The binder covers a mostly helical surface of its target, an HTH MarR-type domain-containing protein from Alphaproteobacteria. The site mixes nonpolar and charged side chains and takes in a loop near the N-terminus. The binder is a 64-residue minibinder with three helices.

Target sequence: MKESAAGKDLDLSVFTPYRIAFLGRMMSEQLGAAYSSEDLTIPEWRVLAVISQQEAVAARDVVARTPMDKMAVSRAVASLESKQLILREPTDDRRVSALRLSPKGKSVVERVSAIALEYEKALLDAMPEAERAAFFAGLARLESAVGSDRDQKTRPRAAE

Starting binder: QEEETEGDEYLRFMLGSKNAFTREQKRDMKRFLENLLRRAEEKGADEKYKRYIRRQLRIVNQYL

Computed backbone of the complex, before any changes:
């Protein structure tokens, strides 16, 4: 009568890690549909958005900052270069390339960022205002909890 | 359908789950999608985007 395997008692529909992954997937797909006329895939937009955060970004840092596997990031970078949305510049260290937005890429980022912010507004407006502060506090607590484990791998104390 | 994505499959799984969403929450999902469609129509968004939203509305409606 009793269940023999612990994993078989798991109900994914109420399992927090699965729900967070599902929510993230659904938001990405909805946003991706909103900018689909810009001829960008979801991986391409994620990479483009990461590159846009600063003037120039080492290619390895794009990989580190993009929540995708390395091969998917590499393919998106190549596609964005082919579309003339980013420029690759060599550095003194030949093992390292710097990536930055082209002028065409800057224009695309401006338009898609407006779409992304509008989507975020619609998403948060669907949440009653009284619940927003609690939601963001909970999100931050979970991020801190998982980041605490990863903080053991971070830089030494910088208070020096 | 051939148009459905992996995200649509996840949505159906969650909507079909007894414990994932209350009926009220499903109505909230519908309201959100209706609002997205209204905004898309007001802005003259392309038909592909509007078809995507309509597909998601059809899915949600099947579970209300």
């Amino acid at each position: 009568m009793k269940e023999s395997a612990a994993g078989k008692d798991l109900d994914l529909s109420v399992f927090t890690p699965y729900r967070i992954a599902f929510l993230g997937r659904m938001m990405s797909e909805q946003l991706g549909a909103a900018y689909s006329s810009e001829d960008l895939t979801i991986p391409e937009w994620r990479v483009l958005a990461v590159i846009s955060q600063q003037e120039a970004v080492a290619a390895r840092d794009v990989v580190a900052r993009t929540p995708m596997d390395k091969m998917a990031v590499s393919r998106a970078v190549a596609s964005l270069e082919s579309k003339q949305l980013i420029l690759r510049e060599p550095t003194d260290d030949r093992r390292v390339s710097a990536l930055r937005l082209s002028p065409k890429g800057k224009s695309v980022v401006e338009r898609v960022s407006a779409i992304a912010l509008e989507y975020e507004k619609a998403l948060l407006d669907a949440m009653p205002e009284a619940e927003r502060a609690a939601f963001f506090a909970g999100l931050a607590r979970l991020e801190s909890a998982v980041g605490s484990d990863r903080d053991q791998k971070t830089r030494p104390r910088a208070a020096e | 359908q051939e148009e459905e994505t992996e995200g649509d499959e996840y949505l159906r799984f969650m909507l079909g789950s007894k414990n994932a969403f209350t009926r009220e929450q499903k109505r909230d999902m519908k309201r959100f999608l209706e609002n997205l469609l209204r905004r898309a129509e007001e802005k003259g968004a392309d038909e592909k985007y509007k078809r995507y939203i309509r597909r998601q509305l059809r899915i949600v409606n099947q579970y209300l």

All structures and outcomes here are computed, with each modelled complex judged at its interface, and none is measured. Each mutant is made from the best design so far and compared with it. Binder residues are written in full (serine 17), and target residues take three-letter names (Ser13).

## Mutant 1

Loop serine 17 hydrogen-bonds to Ser13, and leucine 33 in helix 2 grazes Gln30. What follows from changing serine 17 to arginine and leucine 33 to alanine?

Result: Predicted affinity is lower. The arginine forms a salt bridge with Asp11, but the alanine has no lasting contact and methionine 14 leaves Tyr18 and Phe22. The lost packing may outweigh the new bridge.

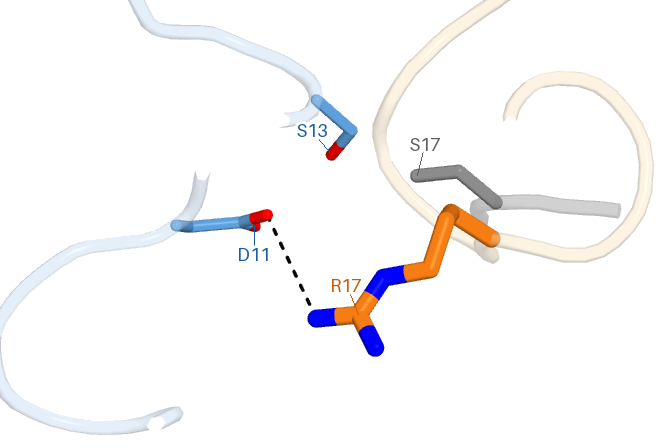
Serine 17 to arginine near Asp11 and Ser13, with the old side chain gray, the new one orange and target residues blue. Dashes in these pictures mark polar contacts in a single prediction; the discussion ignores those that don't recur across predictions.

## Mutant 2

In helix 1, glutamate 6 forms a salt bridge with Arg25 and glycine 7 skims Arg25, Met26 and Glu29. Loop aspartate 46 brushes Ser36 and Ser37. What is the effect of glutamate 6 to glycine, glycine 7 to alanine and aspartate 46 to asparagine?

Result: The set is predicted to be neutral and is not kept. Alanine rests on Glu29, and asparagine hydrogen-bonds to Ser36 and the Ala34 backbone, perhaps offsetting the lost bridge.

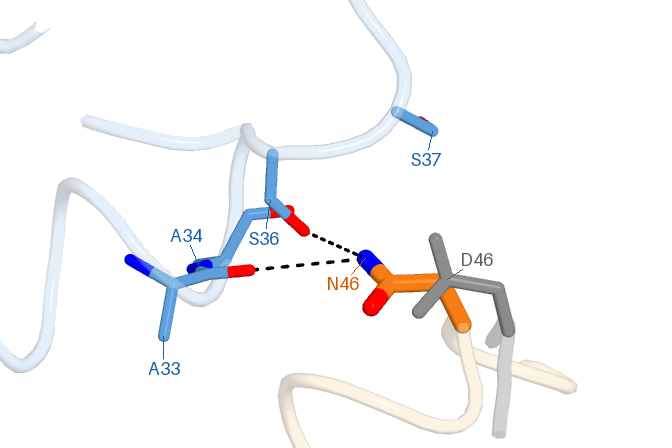
Aspartate 46 to asparagine, with Ala34, Ser36 and Ser37.

## Mutant 3

Among the loop residues, threonine 5 grazes Glu29 and alanine 20 sits against Ser13. Arginine 39 in helix 2 pairs with Glu118 and Asp125. How do threonine 5 to isoleucine, alanine 20 to valine and arginine 39 to tryptophan fare?

Result: The predicted effect is negative, and the binder cannot be placed reliably. Tryptophan cannot form salt bridges and valine may crowd the loop, but the cause is unresolved.

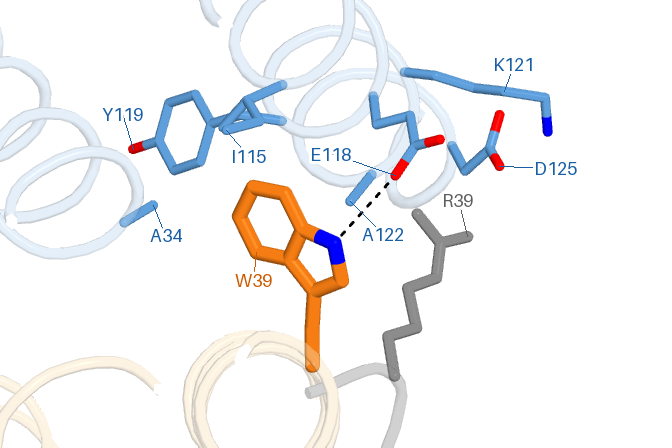
Arginine 39 to tryptophan, with Glu118, Ala122 and Asp125.

## Mutant 4

What happens with alanine 20 to leucine alone, where the loop meets Ser13?

Result: This is expected to be a weaker binder, with an uncertain binding position. Together with the valine mutant, it suggests little room for a larger side chain.

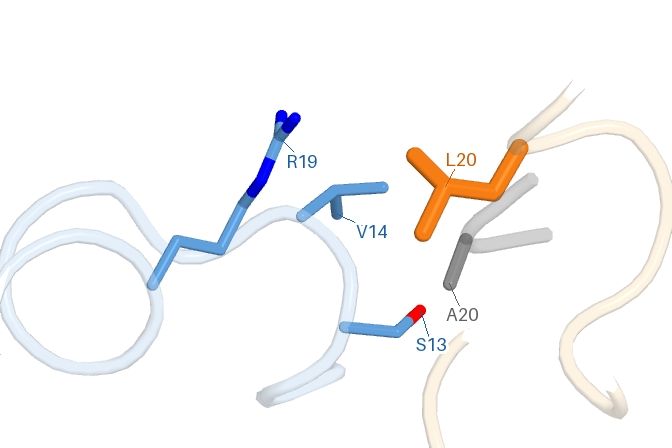
Alanine 20 to leucine, with Ser13, Val14 and Arg19.

## Mutant 5

In helix 2, phenylalanine 32 packs against Ala122 and Leu123, and lysine 43 pairs with Glu118. Tyrosine 52 in helix 3 lies on Gln30 and Ala33. What comes of phenylalanine 32 to methionine, lysine 43 to glutamine and tyrosine 52 to phenylalanine?

Result: They bring a predicted loss. Glutamine hydrogen-bonds to Glu118 and the new phenylalanine adds Glu29, but methionine only grazes Ala126. Losing the nonpolar packing at position 32 is a plausible cause.

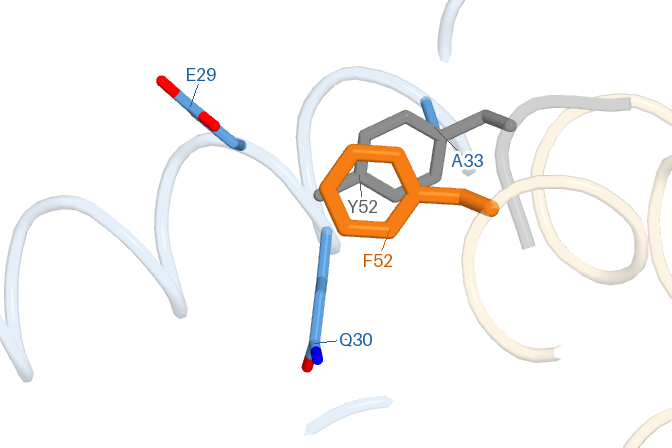
Tyrosine 52 to phenylalanine, with Glu29, Gln30 and Ala33.

## Mutant 6

Consider phenylalanine 32 to leucine, over Ala122 and Leu123, with aspartate 46 to leucine, beside Ser36 and Ser37. How does the design respond?

Result: The pair is predicted to be deleterious, and no trustworthy arrangement emerges. Leucine may underfill the space at 32 or suit the polar surroundings of 46 poorly.

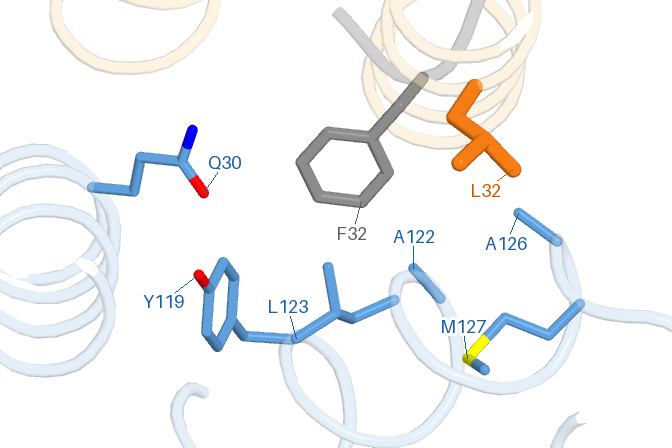
Phenylalanine 32 to leucine, with Tyr119, Ala122 and Leu123.

## Mutant 7

Glutamate 6 pairs with Arg25, phenylalanine 32 covers Ala122 and Leu123, and tyrosine 49 in helix 3 covers Ala33 and Ala34. What about glutamate 6 to glutamine, phenylalanine 32 to glutamine and tyrosine 49 to threonine?

Result: Predicted affinity is much lower, and the binder's placement is doubtful. Swapping aromatic rings for smaller polar groups probably strips nonpolar packing from both helices.

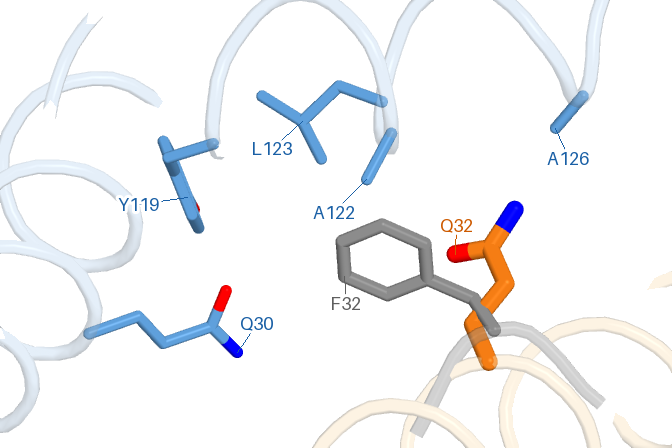
Phenylalanine 32 to glutamine, with Tyr119, Ala122 and Leu123.

## Mutant 8

What does alanine 20 to glycine do at the loop's contact with Ser13?

Result: Predicted affinity is essentially unchanged, and alanine stays. Glycine hardly reaches Ser13, and serine 17 loses its hydrogen bond there, so these contacts seem to contribute little.

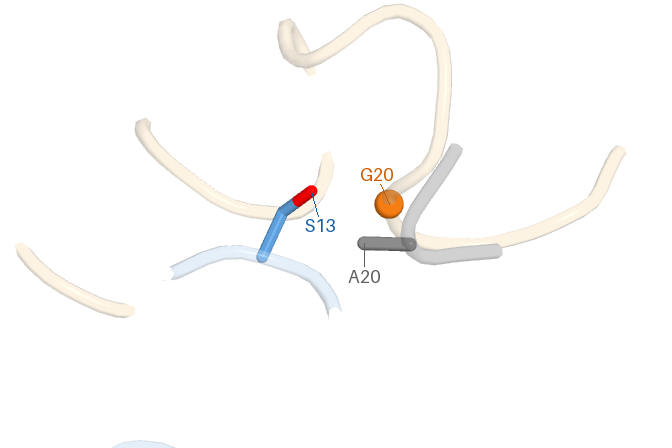
Alanine 20 to glycine, with Ser13.

## Mutant 9

In helix 1, glycine 7 skims Arg25, Met26 and Glu29, while tyrosine 10 packs against Phe22 and Arg25. What is the outcome of glycine 7 to leucine with tyrosine 10 to glutamate?

Result: The predicted effect is positive, and this becomes the best design so far. Leucine packs across Phe22, Arg25, Met26 and Glu29, apparently filling space that glycine leaves empty. Glutamate still touches Phe22 and forms a salt bridge with Arg25. Either edit, or both, could be responsible.

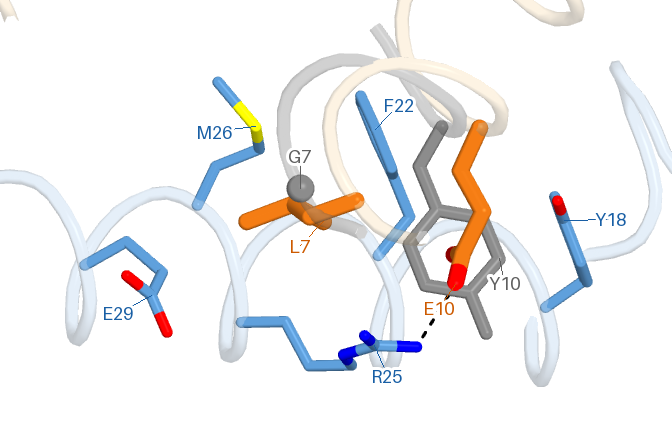
Glycine 7 to leucine and tyrosine 10 to glutamate, with Phe22, Arg25, Met26 and Glu29.

## Mutant 10

Lysine 43 forms a salt bridge with Glu118. How does lysine 43 to histidine compare?

Result: The edit is predicted to be neutral and is not adopted. Histidine makes only slight contact with Glu118, but arginine 39 now pairs with that residue, which may compensate.

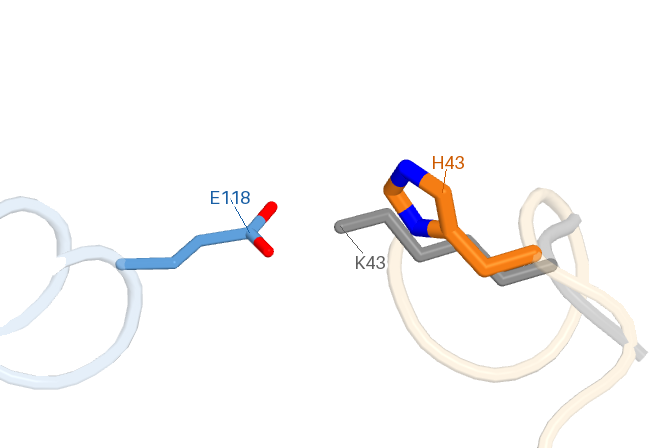
Lysine 43 to histidine, with Glu118.

## Mutant 11

Phenylalanine 32 now packs against Tyr119, Ala122 and Leu123, and arginine 39 against Ala122. What follows from phenylalanine 32 to tyrosine and arginine 39 to tyrosine?

Result: A weaker binder is expected. Tyrosine 39 hydrogen-bonds to Glu118, while tyrosine 32 trades the old contacts for Ala126. Its hydroxyl may fit this largely nonpolar patch poorly, though the lost charge at 39 could also matter.

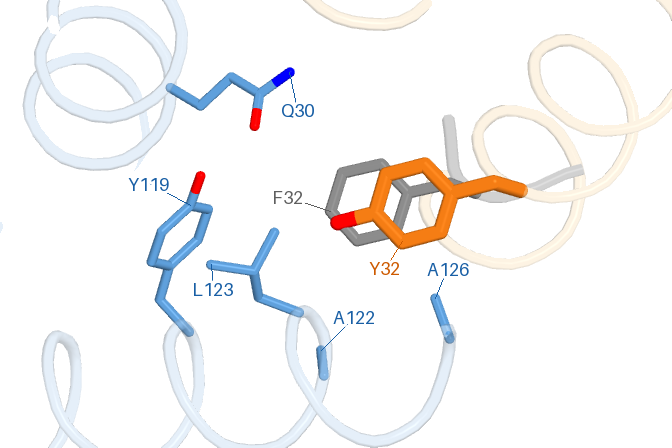
Phenylalanine 32 to tyrosine, with Tyr119, Ala122, Leu123 and Ala126.

## Mutant 12

Glutamate 9 in helix 1 has no lasting target contact, lysine 43 pairs with Glu118, and tyrosine 52 lies across Glu29, Gln30 and Ala33. What do glutamate 9 to glutamine, lysine 43 to arginine and tyrosine 52 to valine do?

Result: There is a predicted gain, and all three are carried forward. Glutamine stays off the target, arginine 43 brushes Ala34, Ile115 and Glu118, and valine keeps Glu29 and Ala33. Arginine 55 gains a salt bridge with Glu29, possibly because the smaller valine makes room, but no edit is tested alone.

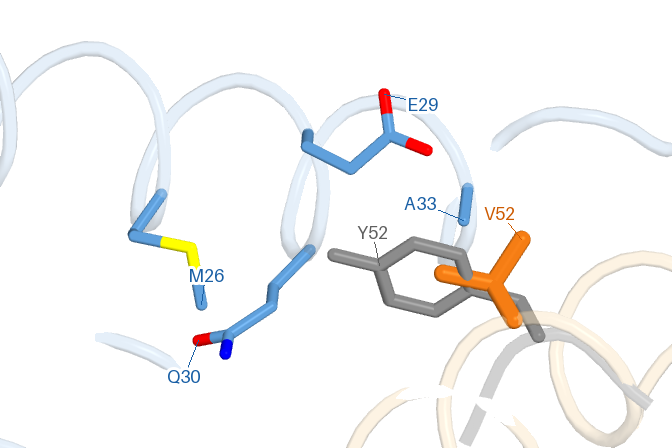
Tyrosine 52 to valine, with Glu29, Gln30 and Ala33.

## Mutant 13

Leucine 7 spans Phe22, Arg25, Met26 and Glu29, and glutamate 10 pairs with Arg25. How do leucine 7 to tyrosine and glutamate 10 to serine fare?

Result: The predicted effect is strongly negative. Tyrosine loses Phe22 and Met26, and serine offers Arg25 only a hydrogen bond. Nonpolar packing and charge pairing both appear to suffer.

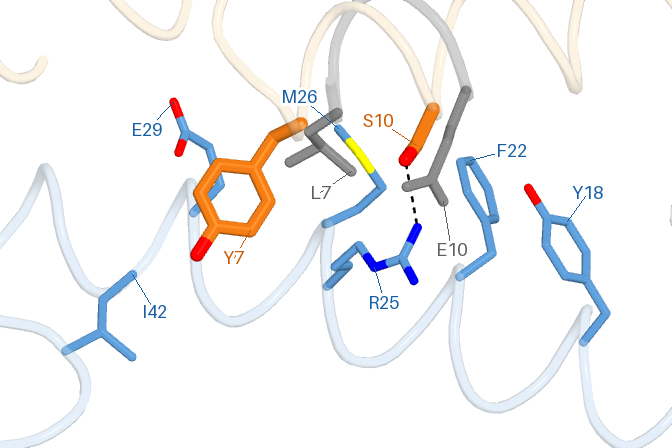
Leucine 7 to tyrosine and glutamate 10 to serine, with Phe22, Arg25 and Met26.

## Mutant 14

Glutamate 10 touches Phe22 and pairs with Arg25, while loop asparagine 19 hydrogen-bonds to Asp11. What happens with glutamate 10 to lysine and asparagine 19 to glutamine?

Result: Predicted affinity is lower. Lysine brings a positive charge close to Arg25, and the longer glutamine loses the hydrogen bond. Both probably cost something, although glutamate 6 picks up a bridge to Arg25.

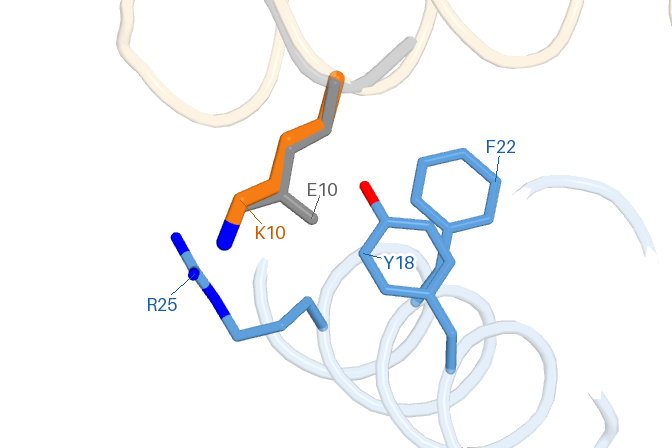
Glutamate 10 to lysine, with Tyr18, Phe22 and Arg25.

## Mutant 15

Along helix 1, leucines 7 and 11 both pack against Phe22 and Met26, and methionine 14 against Ser13, Tyr18 and Phe22. What comes of leucine 7 to phenylalanine, leucine 11 to valine and methionine 14 to glutamine?

Result: The predicted loss is large. Positions 7 and 11 both leave Phe22, and phenylalanine 13 loses Leu12, Ser13 and Tyr18. Glutamine hydrogen-bonds to Tyr18, but that seems a poor trade for the nonpolar packing.

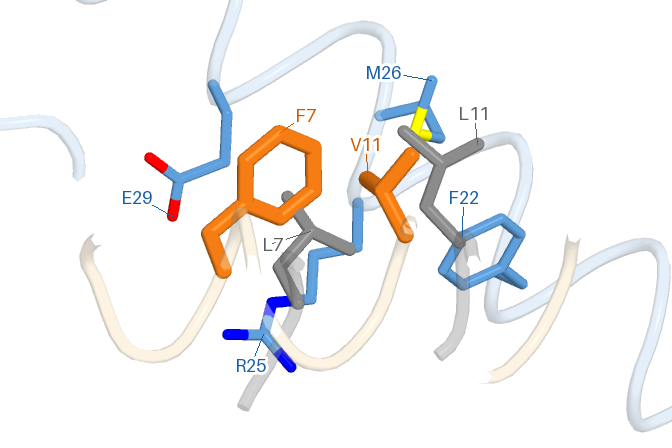
Leucine 7 to phenylalanine and leucine 11 to valine, with Phe22 and Met26.

## Mutant 16

What is the effect of glutamate 10 to arginine, at the salt bridge with Arg25, plus phenylalanine 32 to glutamine, against Tyr119, Ala122 and Leu123?

Result: A much weaker binder is expected, and the modelled complex is unreliable. Repulsion from Arg25 and a polar group on a nonpolar patch are both plausible reasons.

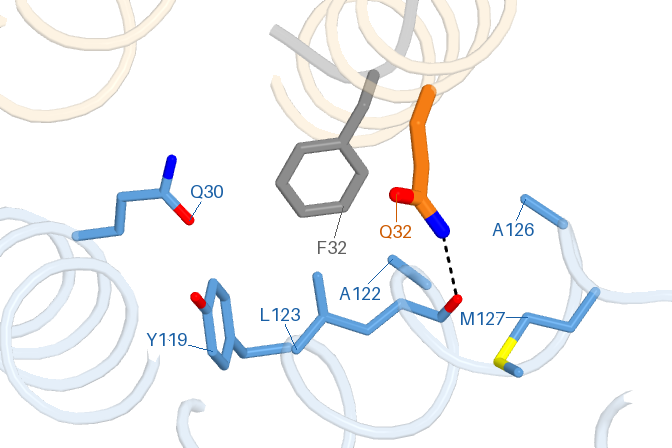
Phenylalanine 32 to glutamine, with Tyr119, Ala122 and Leu123.

## Mutant 17

Alanine 20 still rests on Ser13. How does alanine 20 to glycine play out in the present design?

Result: Again it is predicted to be neutral, and alanine is retained. Glycine only skims Ser13, while phenylalanine 21 gains contact with Phe22. Smallness seems to matter more here than the methyl group does.

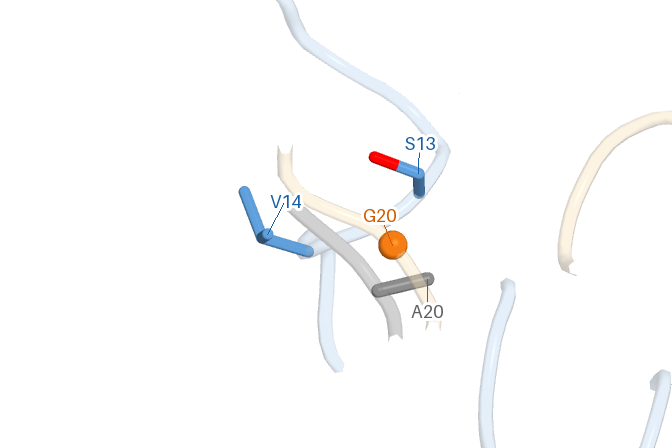
Alanine 20 to glycine, with Ser13 and Val14.

## Mutant 18

Leucine 7 covers Phe22, Arg25, Met26 and Glu29, and phenylalanine 32 covers Tyr119, Ala122 and Leu123. What about leucine 7 to phenylalanine with phenylalanine 32 to tyrosine?

Result: The pair is predicted to be highly deleterious. The ring at 7 keeps the old contacts, but leucine 11 loses Phe22 and Met26, perhaps pushed away by the extra bulk. Tyrosine hydrogen-bonds to Gln30 and Tyr119 yet leaves Ala122.

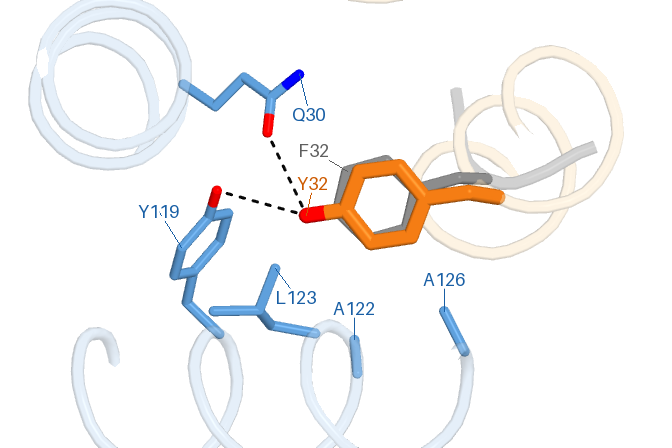
Phenylalanine 32 to tyrosine, with Gln30, Tyr119, Leu123 and Ala126.

## Mutant 19

Aspartate 46, in the loop before helix 3, now hydrogen-bonds to Ser36 and rests on Ser37. What does aspartate 46 to proline do?

Result: Predicted affinity is higher, and the edit is kept. Proline lightly touches Ala33, Ala34, Ser36 and Ser37, and methionine 14 gains Arg19. These contacts hardly explain the gain, which may instead come from a stiffer loop.

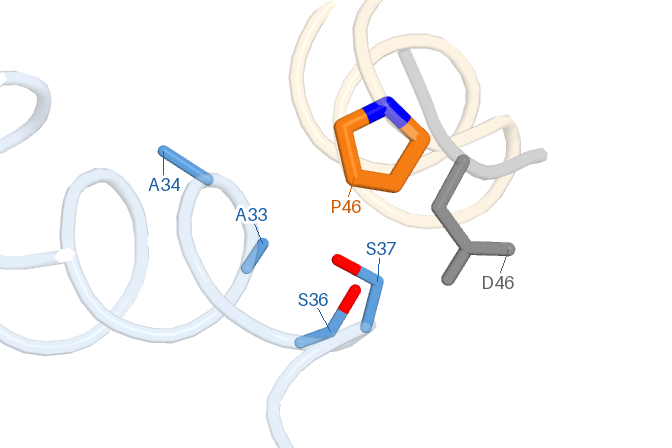
Aspartate 46 to proline, with Ala33, Ala34, Ser36 and Ser37.

## The best design overall

Mutant 19 is the best design, with a confidently modelled interface and much higher predicted affinity than the start. It carries leucine 7, glutamine 9, glutamate 10, arginine 43, proline 46 and valine 52.

Final binder: QEEETELDQELRFMLGSKNAFTREQKRDMKRFLENLLRRAEERGAPEKYKRVIRRQLRIVNQYL

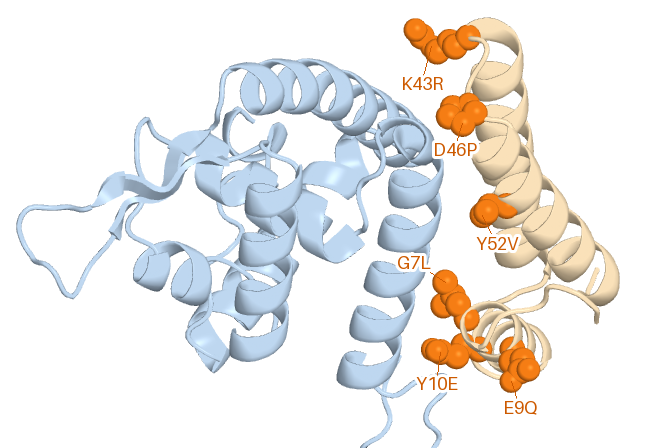
The final complex, with the target pale blue, the binder pale orange and side chains that differ from the start as orange spheres.

## What this target wants

The predictions favor a nonpolar face on binder helix 1: leucines 7 and 11 over Phe22 and Met26, with phenylalanine 13 and methionine 14 against Ser13 and Tyr18. On helix 2 they favor phenylalanine 32 against Ala122 and Leu123. Every mutant replacing it fares worse, though each carries other edits too. On helix 3, tyrosine 49 covers Ala33 and Ala34, and valine suffices at 52.

Around this packing, the preferred design matches the target's charges. Glutamate 10 meets Arg25, arginine 39 meets Glu118 and Asp125, arginine 43 meets Glu118, and arginine 55 meets Glu29. In the loops, the models favor proline at 46 and alanine or glycine at 20, with asparagine 19 hydrogen-bonding to Asp11.

The predictions argue against bulk at binder position 20 and, on the evidence of combined edits, against aromatic rings at 7, positive charge at 10, and trading nonpolar packing for hydrogen bonds at 14 or 32.